# Shaping a minibinder for D-aminoacyl-tRNA deacylase

The target is D-aminoacyl-tRNA deacylase from Bacteria candidate phyla: MLAVVQRVNSARCFVNGKLTGSITRGIVTFIAVGKNDEVKDAQWMVKKIVNLRLFNDDNYKMNLSLLQIGGEILLIPQFTLYGDCRKGYRPSFSQAAPSEVARVMFSKIVDLLKEYPVKVATGVFGARMQIEVENEGPVTLIISSDDKFGRI

The starting design is an 89-residue minibinder: SKRELRREIDRLAEEVIDTQKRLKRVLRRRGKEDELAEAEREIDELREELNEVASKNPEEYTEDEMRRIIAILRKMIRKLRELIAKAEQ

Predicted complex (target, then binder):
């Protein structure tokens, strides 16, 4: 499972010009489900994301988590994070889970996030989305459960 | 109904996740972890077939497309179960 996490002052998702998800201060998380992901990958990723110290304290040190600031999360399904660009100019996505398997795992990630006292907004799985992000810092992190569980 | 077909898709997709986990565990228990890459290749064609059919917003699928998705997911589960049975031998 791969995630790209961005610290934001605000973010929004649109499908066909209609707002489908919106947050203020918090994080945007682009997430890709891997073809070998299990429920433990989702559990680890969610716990990691909500507890990462990404927000500045009064001394401008990244010491506060999403939970500690009462922040919001916009979760965006983004299988293209598994894009392998090493051969030619056409990316390969062979390590991503197939669509409906990925959608079920994405739903499990959303359900796990909702167990925490955080506002959860989402994109629309399988839709063409326009994402507006006000990255603050900037702060952008790449997180892998494949590395954690020894698949890479 | 589309609602019933969607529930079946969700059930089958979850079964794929669980059955893949079981295959990996059986291969490890039997000392056949080196066979994992071949097992993955046998499933990859079905993964590609699924992506060709299931390439849009789930709300936009017709009932016929949903039945095709179900058929492919069932093929994946059967193939995974065959690989588990082979690994147990």
């Amino acid at each position: 499972m791969l995630a790209v996490v961005q610290r934001v002052n605000s973010a929004r998702c649109f499908v066909n010009g209609k707002l489908t998800g919106s947050i203020t201060r918090g994080i945007v998380t682009f997430i890709a489900v891997g073809k070998n992901d299990e429920v433990k990958d989702a559990q680890w990723m969610v716990k990691k994301i909500v507890n990462l110290r990404l927000f500045n304290d009064d001394n401008y040190k990244m010491n506060l988590s999403l939970l500690q600031i009462g922040g919001e999360i916009l979760l965006i399904p983004q299988f293209t994070l598994y894009g392998d660009c090493r051969k030619g100019y056409r990316p390969s996505f062979s390590q991503a889970a197939p669509s409906e398997v990925a959608r079920v795992m994405f739903s499990k990630i959303v359900d796990l996030l909702k167990e925490y006292p955080v506002k959860v907004a989402t994109g629309v799985f399988g839709a063409r989305m326009q994402i507006e992000v006000e990255n603050e810092g900037p702060v952008t992190l790449i997180i892998s459960s494949d590395d954690k569980f020894g698949r890479i | 109904s589309k609602r019933e077909l969607r529930r079946e898709i969700d059930r089958l997709a979850e079964e794929v996740i669980d059955t893949q986990k079981r295959l990996k565990r059986v291969l490890r228990r039997r000392g056949k972890e080196d066979e994992l890459a071949e097992a993955e290749r046998e499933i990859d064609e079905l993964r590609e077939e699924l992506n060709e059919v299931a390439s849009k917003n789930p709300e936009e699928y017709t009932e016929d497309e949903m039945r095709r998705i179900i058929a492919i997911l069932r093929k994946m589960i059967r193939k995974l179960r065959e690989l588990i049975a082979k690994a147990e031998q």

The site centers on a target helix carrying hydrophobic Val101, Val104 and Met105 among charged Glu100, Arg103 and Lys108, with Pro98 just before it. Nearby lies a polar target loop, Lys35 to Glu38. The binder meets both with its first two helices, while the loop after helix 2 reaches target Ser99 and Arg103.

All structures and binding effects here are computed, and it would take experiments to confirm them. Residues belong to the binder unless identified as the target's.

## Around the target helix

What happens when Lys21His, Glu40Gln, Arg47Tyr and Pro58Trp enter the starting design?

Prediction: Modelled affinity falls sharply. Originally, Lys21 rests against target Glu38, Arg47 against target Lys35 and Pro98, and Pro58 against target Arg103, while Glu40 grazes the polar loop. The mutant cannot be placed reliably, so no single substitution can be blamed.

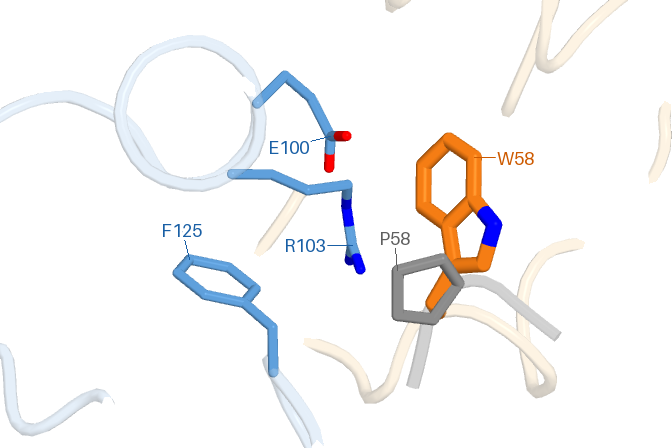
Pro58Trp beside target Glu100, Arg103 and Phe125, with the old side chain gray, the new one orange and target residues blue. Here and below, any dashes link polar atoms that lie close in one sampled model; a bond that most other predictions lack is treated as absent in the text.

How does the pair Val16Met and Ile69Trp fare?

Prediction: It is predicted to be very damaging. Val16 in helix 1 sits against target Val101, and Ile69 in helix 3 just reaches target Glu100. Larger side chains may crowd these spots, although no dependable binding arrangement emerges to show it.

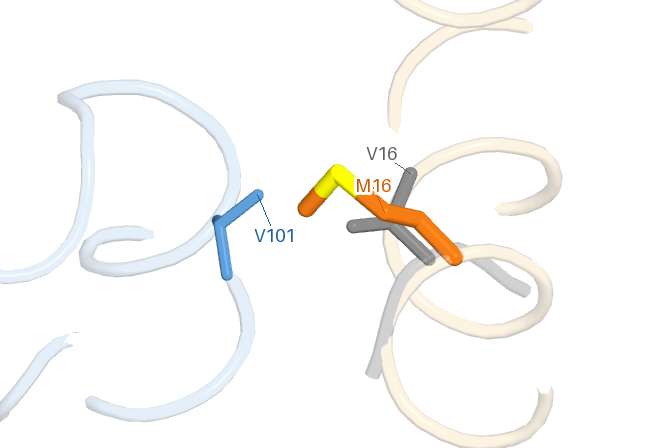
Val16Met near target Val101, with the mutant overlaid on the earlier design's pose.

What do Lys56Gln in the loop and Leu73Phe in helix 3 do?

Prediction: They are expected to reduce affinity. Gln56 loses a marginal contact, while Phe73 presses on target Glu100 and Val101, where leucine hardly reached. New hydrogen bonds form elsewhere, but Asp10, Val16 and Ala54 lose their respective links to target Arg103, Val101 and Ser99. Filling one space may unsettle its neighbors.

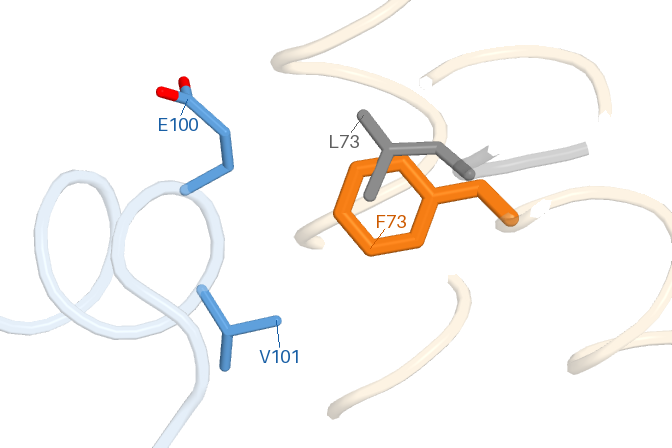
Leu73Phe with target Glu100 and Val101.

## The polar loop and the flanks of the site

What follows from combining Arg6Met with Glu40Gln?

Prediction: This mutant is predicted to bind more tightly and becomes the best design so far. Gln40 in helix 2 turns a glancing contact into a hydrogen bond with target Asn36, plausibly because an amide can donate as well as accept. Met6 brushes target Glu100 and Arg103, where arginine had no lasting contact, and Tyr61 gains a hydrogen bond to target Glu100. Both substitutions carry forward, their contributions unseparated.

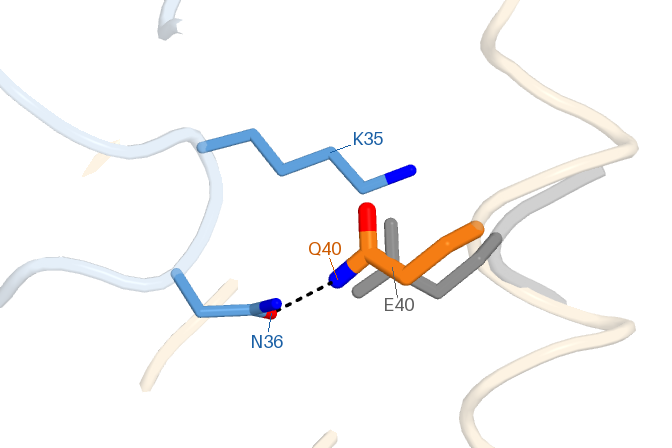
Glu40Gln beside target Lys35 and Asn36.

How does that design respond to Arg3Ala, Lys24Leu, Arg47Tyr and Leu50Gln?

Prediction: The predicted effect is negative. Leucine cannot reproduce Lys24's salt bridge with target Glu38 or its hydrogen bond to the target Asn36 backbone, and Gln40's bond also disappears. These losses may outweigh Gln50's new bonds to the backbone of target Ser99 and Glu100. Tyr47 keeps arginine's packing partners, and position 3 stays off the interface.

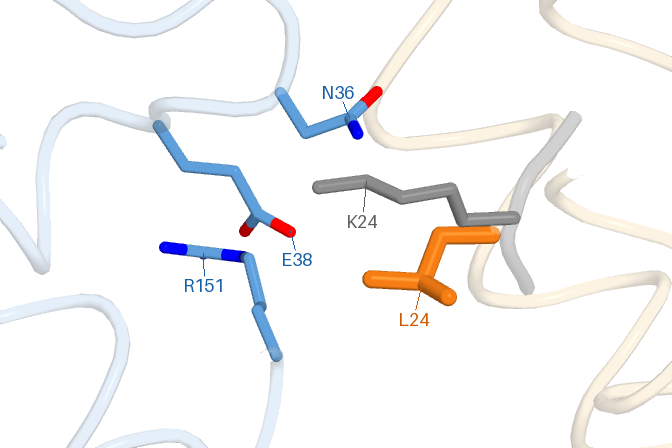
Lys24Leu with target Asn36, Glu38 and Arg151.

What about Lys21Asp, Arg47Tyr, Pro58Asp and Tyr61His?

Prediction: Binding is predicted to be weaker. Asp21 bonds to the target Val39 backbone but puts negative charge beside target Glu38. Asp58 gives up proline's contact with target Arg103, His61 loses tyrosine's hydrogen bond to target Glu100, and Gln20 releases the target Lys35 backbone. A new salt bridge from Arg28 to target Glu38 apparently cannot compensate.

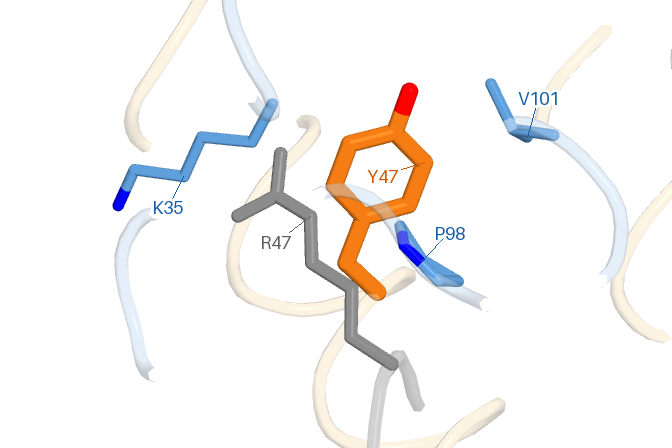
Arg47Tyr among target Lys35, Pro98 and Val101.

Where do Ala13Val, Glu14Gln, Lys21His and Asn57Met lead?

Prediction: Expected affinity drops steeply. Beforehand, Ala13 nestles against target Val101 and Val104, Glu14 pairs with target Lys108, Lys21 touches target Glu38, and Asn57 shares a backbone hydrogen bond with target Gly126. Without a trustworthy model of the new complex, the cause stays open.

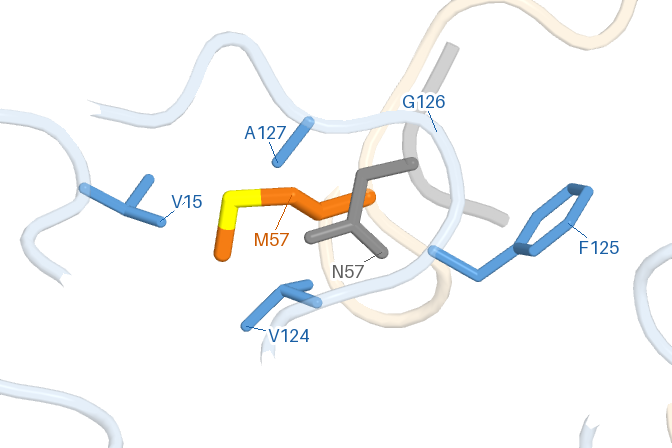
Asn57Met near target Val124, Phe125, Gly126 and Ala127.

And if Ala13Val comes with Lys24Arg, Gln40Asp and Asn57Asp?

Prediction: The combination is expected to reduce affinity. Arg24 retains lysine's main bonds, Asp40 adds a salt bridge with target Lys35, and Val13 extends to target Glu100. However, position 57 loses its bond to target Gly126, and Val16 leaves target Val101. Extra contacts in one place need not repay losses in another.

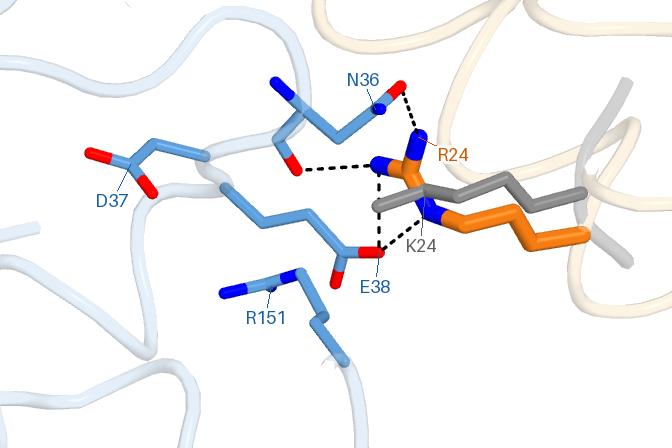
Lys24Arg with target Asn36, Asp37, Glu38 and Arg151.

What is the effect of Gln20Lys plus Lys24Gln?

Prediction: The mutant is predicted to bind far more weakly. Both original side chains hydrogen-bond to the backbone of the target's polar loop. Lys20 might be repelled by target Lys35, but the new geometry is too uncertain to tell.

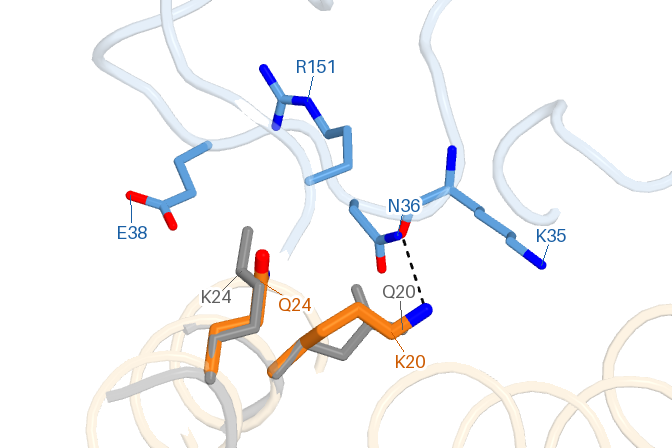
Gln20Lys and Lys24Gln beside target Lys35, Asn36, Glu38 and Arg151.

## The target surface from Pro98 to Val104

How do Met6Thr and Leu50Tyr affect binding?

Prediction: The computed effect is strongly negative. Met6 is peripheral, whereas Leu50 in helix 2 lies against target Pro98. A tyrosine ring may fit poorly there, though the mutant yields no convincing complex to inspect.

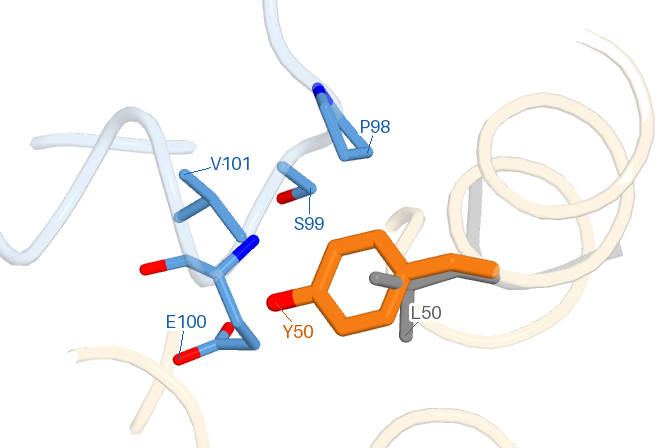
Leu50Tyr overlaid on the earlier design's pose, with target Pro98, Ser99, Glu100 and Val101.

What changes with Ile9Asn and Pro58Gln?

Prediction: Predicted affinity falls a long way. Ile9 and Pro58 lean on target Glu100 and Arg103, respectively, and their replacements keep those contacts while adding hydrogen bonds. Meanwhile, Asn51 stops packing against target Pro98 and Asn57 loses target Gly126. Exposed hydrogen bonds compete with water, so the new ones may be worth little.

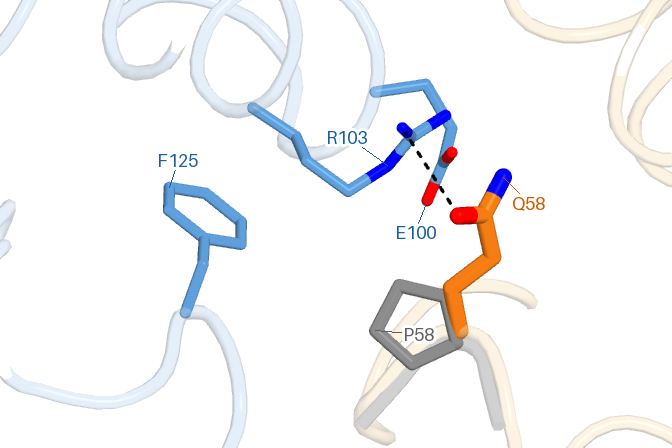
Pro58Gln with target Glu100, Arg103 and Phe125.

What comes of Ile9Met together with Asp10Glu?

Prediction: They are expected to reduce affinity greatly. Ile9 contacts target Glu100, and Asp10 forms a salt bridge with target Arg103. The replacements preserve hydrophobicity and charge, yet no reliable placement results, suggesting that shape or reach matters here.

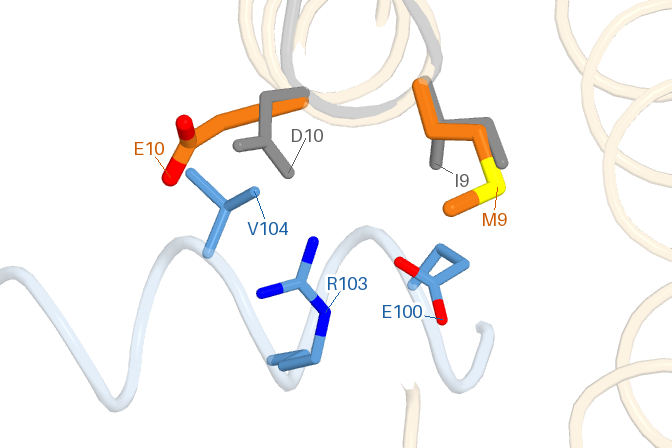
Ile9Met and Asp10Glu near target Glu100, Arg103 and Val104.

How does the design take Ala13Arg and Met76Val?

Prediction: The pair is predicted to be severely damaging. Met76 only skims target Pro98, but Ala13 faces target Val101 and Val104. A long, charged arginine probably suits that hydrophobic spot poorly, although the mutant's binding mode is unresolved.

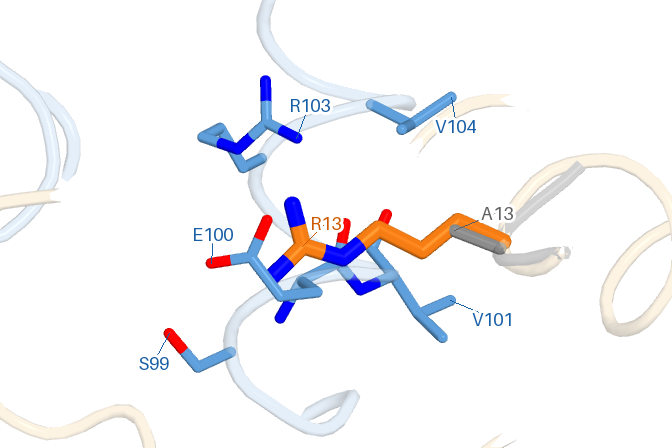
Ala13Arg superimposed on the earlier design's pose, near target Glu100, Val101 and Val104.

## Helix 1, between the target's loop and helix

What results from Lys21Glu, Lys24Gln, Arg29Glu and Met76Ile?

Prediction: Predicted affinity rises, and all four join the best design so far. Gln24 keeps the bond to the target Asn36 backbone, trades the salt bridge with target Glu38 for a hydrogen bond, and removes a positive charge near target Arg151. Glu21 bonds to the target Val39 backbone despite neighboring target Glu38. Neither Glu29 nor Ile76 makes lasting contact. Relief of repulsion at position 24 may contribute, but Lys24Gln also appeared beside Gln20Lys in a much poorer mutant, so context matters.

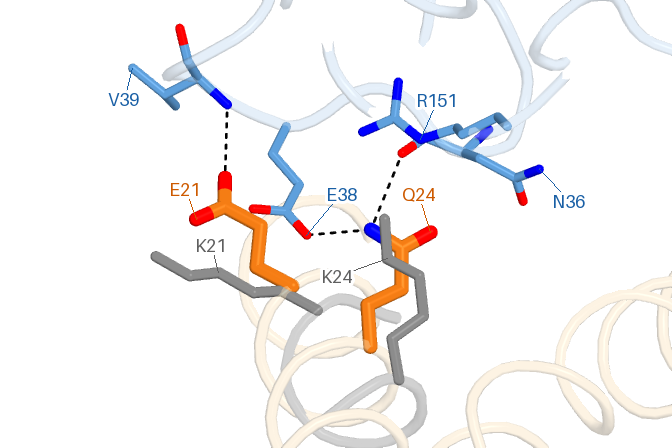
Lys21Glu and Lys24Gln with target Asn36, Glu38, Val39 and Arg151.

From there, what do Gln20Asn, Glu21Tyr, Gln24Asn and Gln40Asn bring?

Prediction: This mutant is predicted to bind more weakly. Positions 20, 21 and 24 all lose their hydrogen bonds to the target backbone. Asparagine is one carbon shorter than glutamine and may fall short at 20 and 24, whereas Asn40 still bonds to target Asn36.

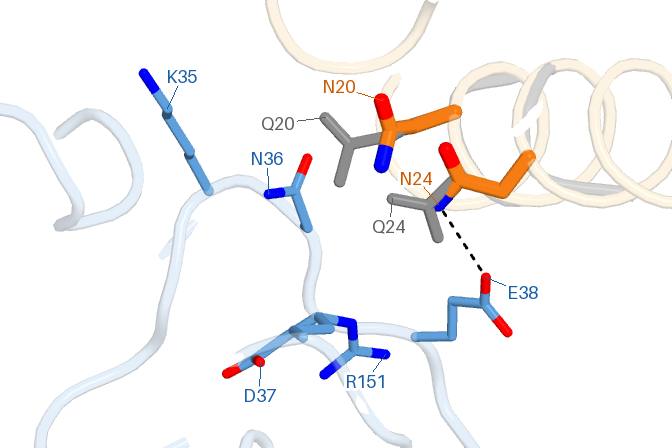
Gln20Asn and Gln24Asn beside target Lys35, Asn36, Asp37 and Glu38.

How do Ile9Tyr and Gln20Met play out?

Prediction: A large loss of affinity is expected. Tyrosine adds bulk where Ile9 meets target Glu100, and methionine cannot donate Gln20's hydrogen bond to the target Lys35 backbone. Either could matter, as the modelled complex is too doubtful to distinguish them.

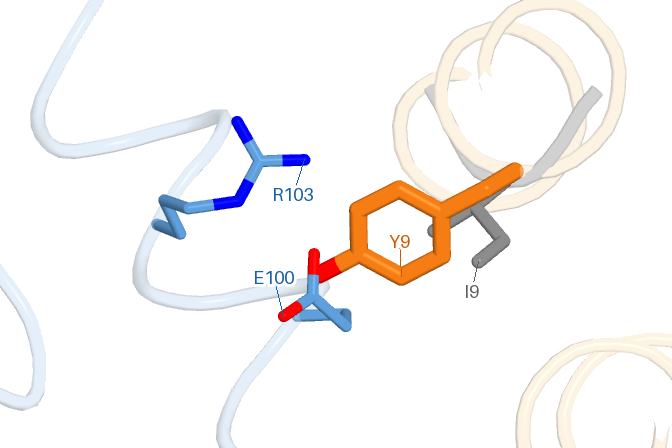
Ile9Tyr laid over the earlier design's pose, with target Glu100 and Arg103.

What happens with Glu14Leu and Gln40Asn?

Prediction: The pair is expected to enhance affinity, and both are kept. Leu14 exchanges a salt bridge with target Lys108 for packing against target Val104, plausibly extending the hydrophobic patch. Asn40 holds the hydrogen bond to target Asn36 and now rests on target Lys35. Gln20 switches its bond from the target Lys35 backbone to target Asn36. Neither substitution can take sole credit.

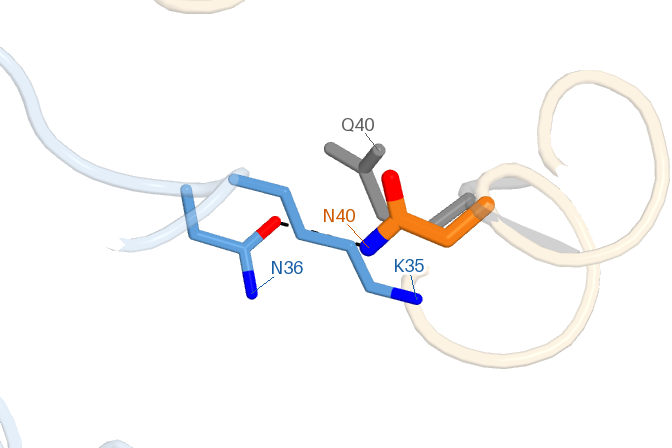
Gln40Asn beside target Lys35 and Asn36.

## The whole interface

The best design overall carries Arg6Met, Glu14Leu, Lys21Glu, Lys24Gln, Arg29Glu, Glu40Asn and Met76Ile. Its interface is modelled with confidence, and it is predicted to bind far more tightly than the start.

Its sequence is: SKRELMREIDRLALEVIDTQERLQRVLRERGKEDELAEANREIDELREELNEVASKNPEEYTEDEMRRIIAILRKIIRKLRELIAKAEQ

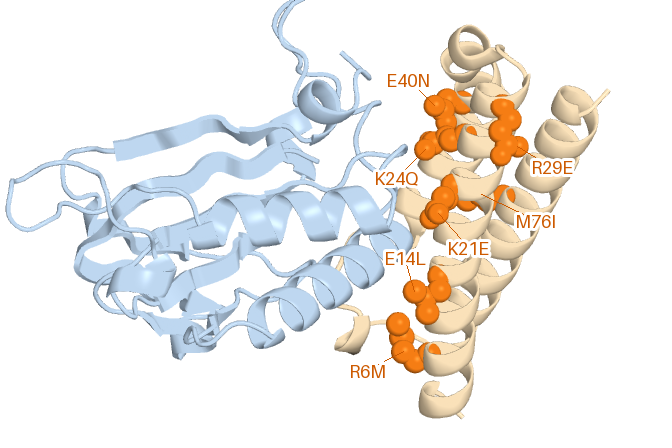
The final complex, with the target pale blue, the binder pale orange and side chains that differ from the start as orange spheres.

Against target Val101, Val104 and Met105, the predictions favor an aliphatic face: small Ala13 surrounded by Leu14, Val16 and Ile17. Around it, Ile9 and Tyr61 meet target Glu100, Asp10 and Pro58 hold target Arg103, and Arg47 and Leu50 cover target Pro98. Asn51, Ala54 and Asn57 add hydrogen bonds to target Ser99 and Gly126.

At the polar loop, they favor neutral amides of suitable reach, with glutamine at 20 and 24 and asparagine or glutamine at 40, alongside acidic Asp44 facing target Lys35.

Because every mutant combines substitutions, the warnings are patterns rather than isolated effects. The predictions discourage enlarging Ala13, putting tyrosine at 47, and replacing Ile9, Gln20, Leu50 or Pro58. They favor new contacts that leave the surrounding packing and most backbone hydrogen bonds in place.